User: The target is a bacterial SnoaL-like domain-containing protein, possibly just one domain of it. Where does my nanobody sit on it?

Target sequence: MSKLIIQKFITAANSYDTQTVLDLFATDAVIDDVSVGENFEGLAGIKKYITTFFFGYHTKTELLSLEHTETGKILAKVDFTGDFGHETGGLEFRFNEAGLITIINAFLD

Starting nanobody: QLQLVESGGGLVQAGGSMRLSCAASRNIAVMVMGWHRQAPGKQRELVAKILGDSTNYADSVKGRFTISRDNTKNTVYLQMNSLKVEDTAVYYCAAKTPFVKSDYWGQGTQVTVSS

The two are predicted to dock like this:
Amino acid sequence: MSKLIIQKFITAANSYDTQTVLDLFATDAVIDDVSVGENFEGLAGIKKYITTFFFGYHTKTELLSLEHTETGKILAKVDFTGDFGHETGGLEFRFNEAGLITIINAFLD
Amino acid sequence: QLQLVESGGGLVQAGGSMRLSCAASRNIAVMVMGWHRQAPGKQRELVAKILGDSTNYADSVKGRFTISRDNTKNTVYLQMNSLKVEDTAVYYCAAKTPFVKSDYWGQGTQVTVSS
């Protein structure tokens, strides 16, 4: 279940499909990006994060692996390629009981 | 290799206004842009930041300072109104993005507010 949602997130982000990405999130979800040092809250914050950084840099994300790190948390190790060049990092996902994303913690290796 | 160059600083009397500019060597539309300041003997502090149309301000400057950007000129502005002596500092332009760990900083521009 969670693996399919993470794959759908990556596919939608790589297709620059804003609404499909947003449909995967709870309305009060948060993306926390360590490199920026701030939280992007709610669907408005998530939209801004994705459109500015993923779409704005023409980012393509490749899923390298998935790991259950704690109950309710899944770490997706990812390879990012875009106008910035090439980076590897992680997206750590949490889900509610409805299967919607509630938190992503984003970081670079 | 983003370069940031601040300008527009100088001497101004208390109650006056001043506009700072930060010219960037590359596209800033995909970055969190900000102004920080460092007063003599103090630590550098965030003044204002902007991402897209979203802005945030330090409490000490709310209602007096406005951050804005012109993406066609790759320039960020800080409009400073109702200036106080305590606004005296070196003002630095900064940029952040998720895909680079290090922040980018300008060299700074001095603002001096006289009573």

Expert: The site includes a helical stretch of the target from Lys48 to Tyr57, rich in aromatic side chains, and strand and loop residues such as Asp33, Val36, Glu38, Phe80, Phe84 and Leu108. Numbering is sequential along each chain and follows no antibody scheme. All structures and outcomes here are computed predictions, not measurements.

User: What does Ser54Pro in the nanobody's CDR2 do?

Expert: Ser54Pro is superior to the start by the score and becomes the best design so far. Ser54 hydrogen-bonds to target Lys48, whereas proline has no lasting contact. Elsewhere, binder Pro98 gains packing against target Tyr49. Proline restricts the backbone and may settle the loop, but that is an inference.

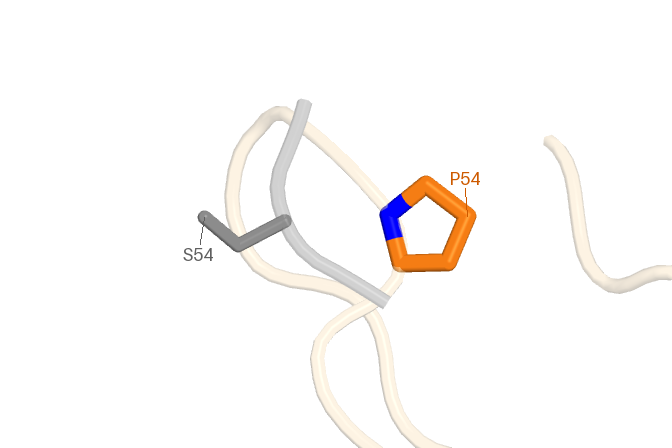
Ser54Pro is shown with the old binder laid onto the new pose, the old side chain gray and the new one orange; target residues, blue in close-ups, are too distant to appear here. In every panel, a dashed line is a polar contact in that particular model; the description keeps to bonds found in a majority of the models.

User: Keeping Pro54, what about Gly52Asp in CDR2?

Expert: Gly52Asp is about level by the score and is not kept. Glycine has no steady partner, while aspartate packs against target Lys48 and forms a salt bridge with it. However, binder Leu51 loses its packing on target Phe40 and its backbone hydrogen bond to Lys48, and binder Val30 loses its backbone bond to target Tyr57. The gains and losses may cancel.

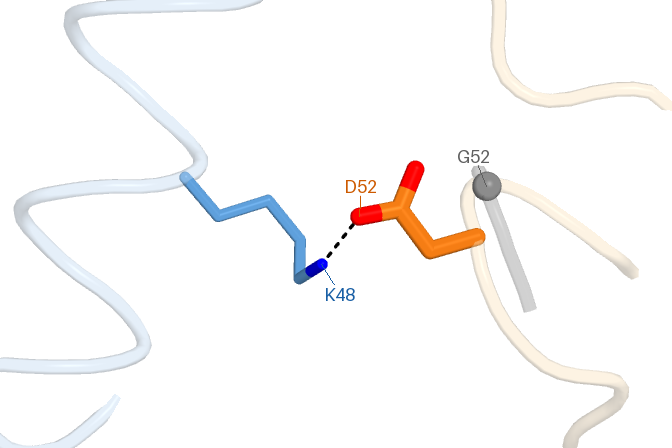
Gly52Asp is shown with target Lys48.

User: And Met31Tyr in CDR1?

Expert: The calculation favors Met31Tyr, so it joins Pro54 in the best design so far. Both side chains only graze target Phe53 and Tyr57, and binder Val30 loses its backbone hydrogen bond to that tyrosine. The contacts do not explain the gain.

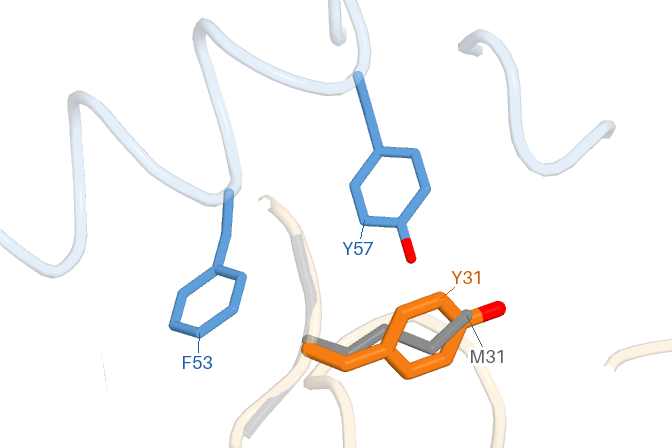
Met31Tyr is shown with target Phe53 and Tyr57.

User: How does Gly52Asp fare with Tyr31 present?

Expert: Again the calculation has no real preference, and Gly52 stays. Aspartate adds the same packing and salt bridge with target Lys48, while binder Leu51 again loses its backbone hydrogen bond to that lysine. One interaction seems to be traded for another.

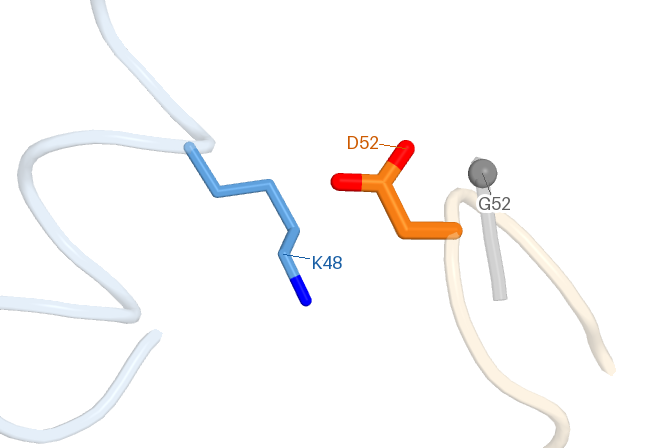
Gly52Asp appears beside target Lys48.

User: What happens with Lys96Glu in CDR3?

Expert: This mutant is far inferior by the score and is dropped. Lys96 rests against target Val36, whereas glutamate holds no steady contact, and the nanobody adopts a different pose. A negative charge may suit this region poorly, given the target's acidic Asp33 and Glu38.

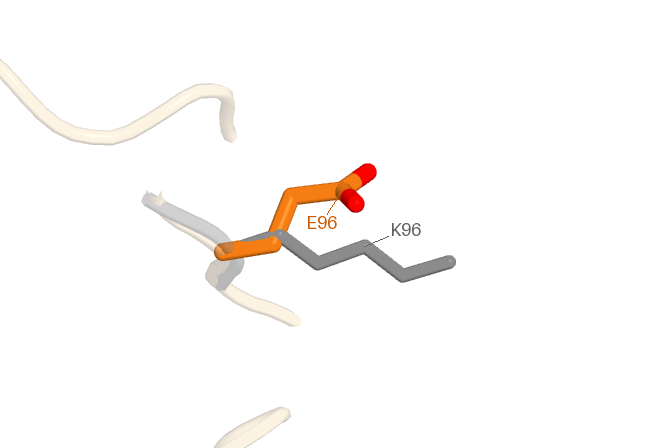
Lys96Glu is shown with the old binder laid onto the new pose and no target residue near enough to draw.

User: What about Val32Asn, Lys49Asn and Pro98Phe together, one in each CDR?

Expert: The calculation strongly disfavors the trio. In the best design so far, Val32 touches target Val36, Lys49 forms a salt bridge with target Glu38, and Pro98 nestles against target Asp33, Val36, Tyr49 and Phe53. The mutant cannot be placed reliably. Lost packing, lost charge pairing or crowding could each contribute.

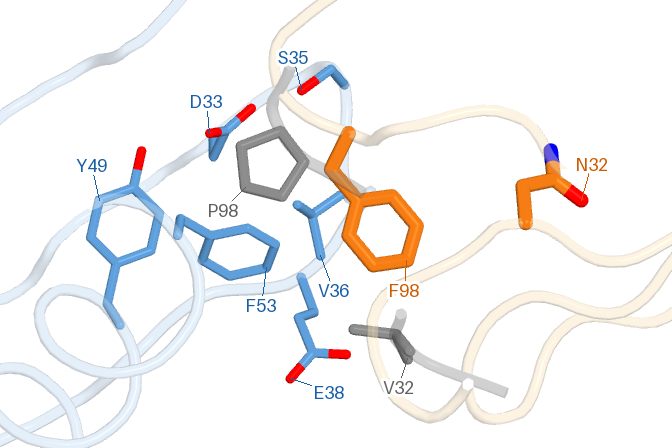
Pro98Phe and Val32Asn are shown with target Asp33, Ser35, Val36, Glu38, Tyr49 and Phe53.

User: And Phe99Ser alone, in CDR3?

Expert: By the score, Phe99Ser is far inferior. Phe99 sits among target Phe53, Phe54, Tyr57, Thr59, Phe80 and Phe84, and with serine no dependable pose emerges. A small polar side chain presumably cannot fill this largely aromatic pocket, so phenylalanine stays.

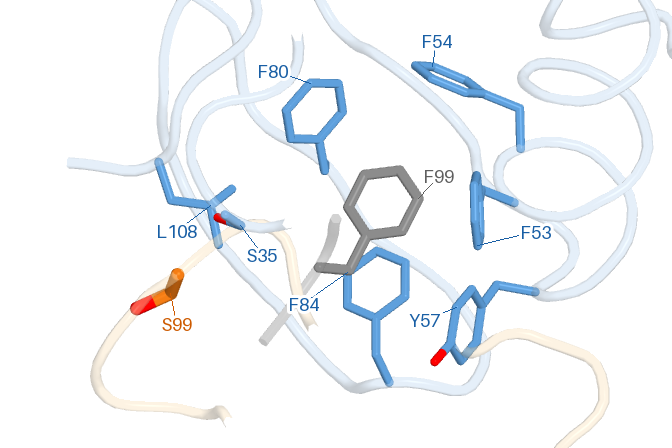
Phe99Ser is laid onto the earlier design's pose, with target residues including Phe53, Phe54, Tyr57, Phe80 and Phe84.

User: How about Val32Ile in CDR1 with Thr97Ile and Val100Arg in CDR3?

Expert: That combination is heavily disfavored by the calculation. Beforehand, Val32 contacts target Val36, Thr97 hydrogen-bonds to target Tyr57, and Val100 brushes target Ser35 and Leu108. Isoleucine lacks threonine's hydroxyl, and arginine adds bulk and charge, but the mutant's pose is uncertain and no single substitution can be blamed.

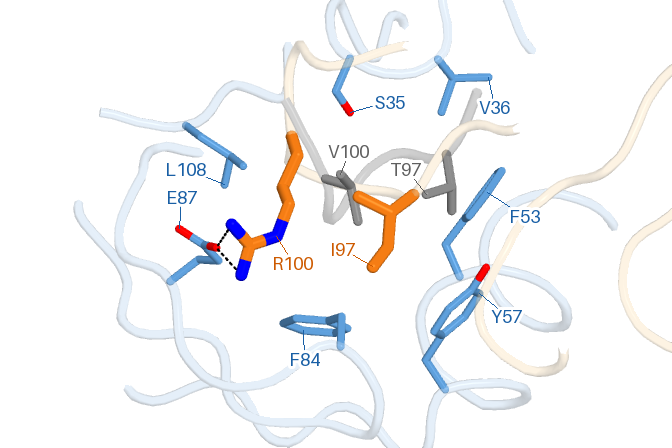
Thr97Ile and Val100Arg are shown with target residues including Ser35, Tyr57, Glu87 and Leu108.

User: What of Leu51Asp in CDR2, combined with Thr97Tyr and Pro98Phe?

Expert: This set is far inferior by the score and yields no trustworthy pose. Leu51 normally lies against target Phe40, Lys48 and Phe53, a mostly nonpolar surface that probably suits aspartate poorly. Large rings also replace Thr97 and Pro98, putting their hydrogen bonds to target Tyr57 and Ser35 at risk. These effects cannot be separated.

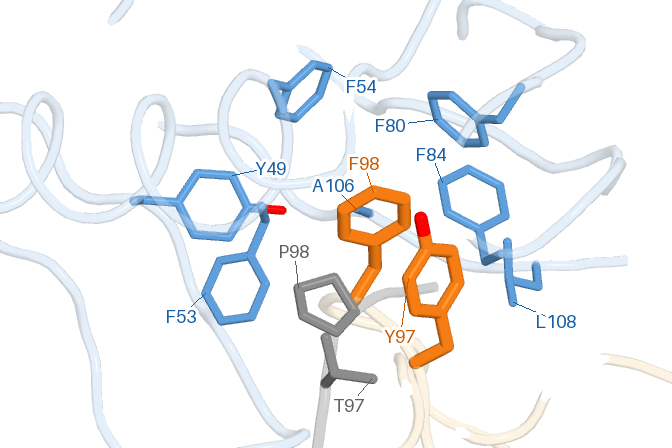
Pro98Phe and Thr97Tyr are shown with target residues including Tyr49, Phe53, Phe54, Phe80 and Phe84.

User: What does Lys101Arg in CDR3 do?

Expert: Lys101Arg is inferior by the score, so lysine stays. Both residues pack against target Leu108 and hydrogen-bond to the backbone of target Asp109, and arginine adds a salt bridge to target Glu87. The contacts leave the decline unexplained.

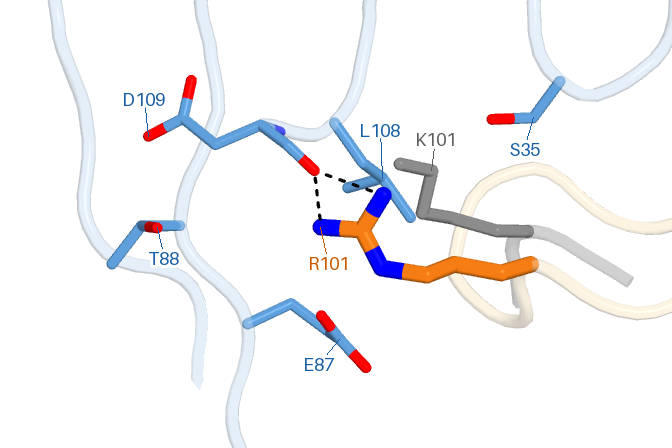
Lys101Arg is shown with target Ser35, Glu87, Thr88, Leu108 and Asp109.

User: And Lys49Arg, Thr97Gln and Lys101Trp together?

Expert: The calculation strongly disfavors them, and the mutant has no reliable placement. The original residues make polar links to target Glu38, Tyr57 and Asp109, respectively. Such links depend on reach and geometry, which all three substitutions alter, though their individual shares are unknown.

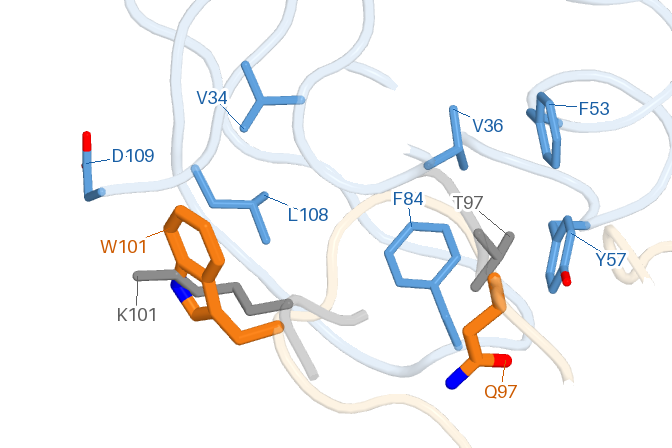
Thr97Gln and Lys101Trp are shown with target residues including Phe53, Tyr57, Leu108 and Asp109.

User: What about Lys101Ser by itself?

Expert: Lys101Ser comes out far inferior by the score, without a convincing pose. Serine is probably too short to reach target Leu108 and the Asp109 backbone as lysine does. Since arginine also falls behind, length and positive charge alone do not seem sufficient.

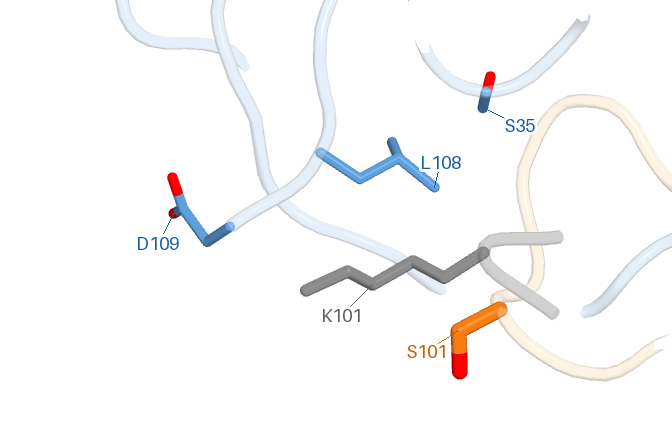
Lys101Ser is shown with target Ser35, Leu108 and Asp109.

User: How does Tyr31Ser in CDR1 fare?

Expert: It is strongly disfavored by the calculation. Tyr31 only skims target Phe53 and Tyr57, yet with serine the pose becomes uncertain. Direct contacts hardly account for this, although a large side chain here may support the binding loops. The best design so far still carries just Ser54Pro and Met31Tyr.

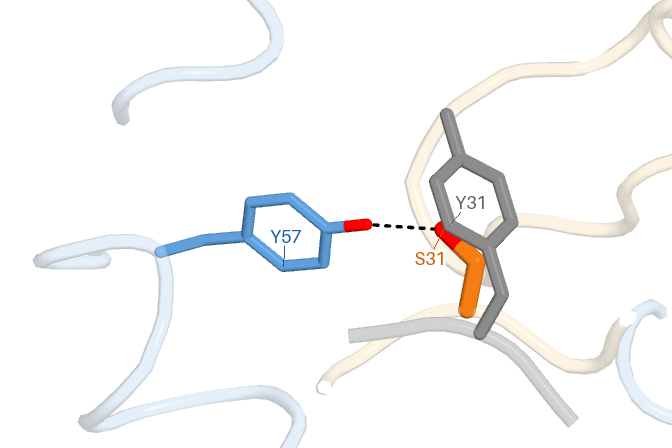
Tyr31Ser is shown with target Tyr57.

User: What about Val30Leu and Tyr31Trp in CDR1, with Pro98Val in CDR3?

Expert: This mutant is superior by the score, and all three substitutions are carried forward. Leu30 keeps valine's contacts with target Gly56 and Tyr57 and also reaches target Thr52. Trp31 only grazes that same Tyr57. Val98 retains proline's packing on target Asp33, Val36, Tyr49 and Phe53 but lacks its backbone hydrogen bond to target Ser35. This comparison alone cannot assign the credit.

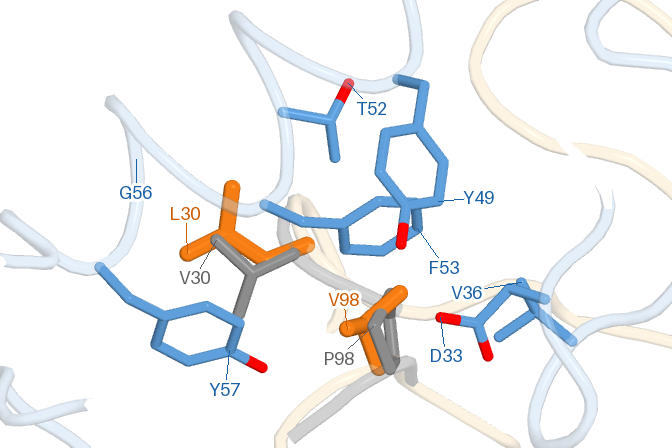
Pro98Val and Val30Leu are shown with target Asp33, Val36, Tyr49, Thr52, Phe53, Gly56 and Tyr57.

User: From there, what does the reversal Val98Pro do?

Expert: Val98Pro is roughly tied by the score, so Val98 remains. Proline packs against the same residues and restores the bond to target Ser35. Hydrogen bonds also appear from binder Leu30's backbone to target Tyr57 and from binder Lys49 to the backbone of target Gly37. Either compact nonpolar residue seems to serve, suggesting that the preceding gain comes from CDR1.

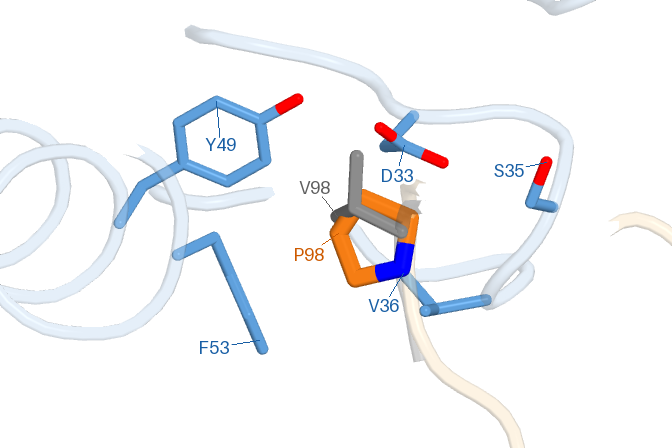
Val98Pro is shown with target Asp33, Ser35, Val36, Tyr49 and Phe53.

User: And the reversal Leu30Val?

Expert: The calculation strongly disfavors Leu30Val, so leucine stays. Valine still touches target Gly56 and Tyr57 but no longer Thr52, and binder Val98 loses contact with target Val36. Leucine's reach appears to help seat the interface. Earlier designs tolerate Val30, so the size of this penalty may depend on having Trp31 and Val98 in the binder.

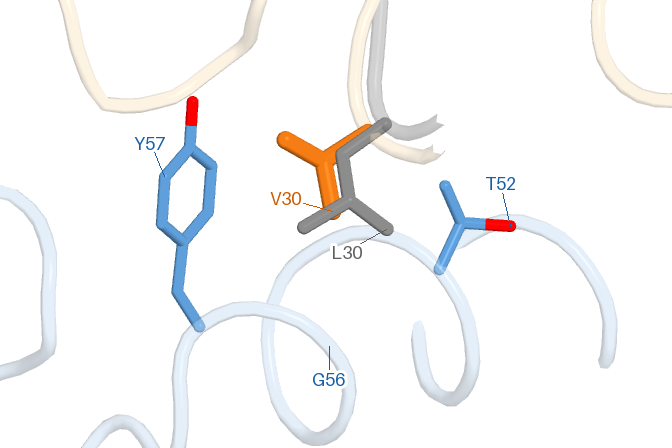
Leu30Val is shown with target Thr52, Gly56 and Tyr57.

User: What happens with Val98Thr?

Expert: Val98Thr is inferior by the score and is not kept. Threonine hydrogen-bonds to target Asp33 and still meets Phe53, but gives up valine's packing on target Asp33, Val36 and Tyr49. The two side chains are similar in shape, so this spot seems to prefer a nonpolar one.

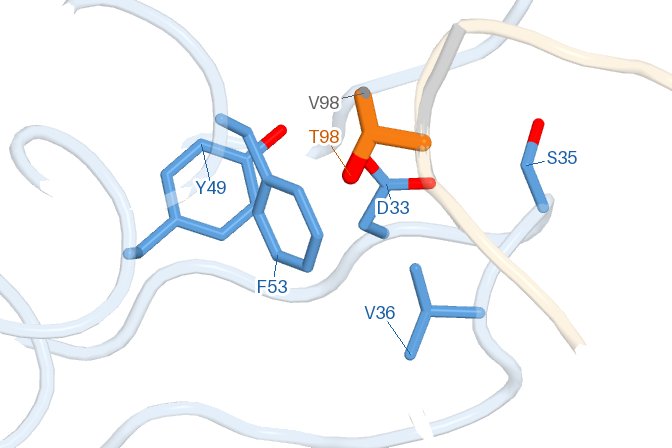
Val98Thr is shown with target Asp33, Ser35, Val36, Tyr49 and Phe53.

User: Which design is best overall?

Expert: It is the one carrying Val30Leu, Met31Trp, Ser54Pro and Pro98Val. It is far superior to the start by the score, and its interface is predicted with moderate confidence.

Its sequence: QLQLVESGGGLVQAGGSMRLSCAASRNIALWVMGWHRQAPGKQRELVAKILGDPTNYADSVKGRFTISRDNTKNTVYLQMNSLKVEDTAVYYCAAKTVFVKSDYWGQGTQVTVSS

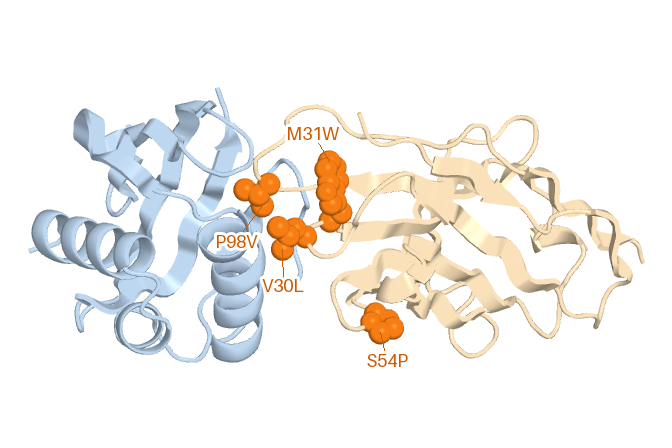
The whole final complex is shown with the target pale blue, the binder pale orange and the side chains that differ from the start as orange spheres.

User: So what does this target want from a binder?

Expert: The predictions favor a nonpolar core, with binder Phe99 in the aromatic pocket, a compact valine or proline at 98, Leu51 against target Phe40 and Phe53, and binder Leu30 reaching target Thr52. They also favor a large aromatic residue at binder position 31 and proline at 54, although neither makes much direct contact.

Around that core, they favor lysine at 101 over arginine or serine, meeting target Leu108 and Asp109. The best design also keeps binder Lys49 paired with target Glu38, binder Thr97 bonded to target Tyr57 and binder Val32 on target Val36, though these three are only varied in combinations.

The predictions argue against serine at binder positions 31, 99 or 101, glutamate at 96, threonine at 98, and shortening Leu30 in the final design. Combinations that put bulkier residues at 97 or 98 also fare badly. An added salt bridge or hydrogen bond is no assurance of better predicted binding, especially when it costs existing packing.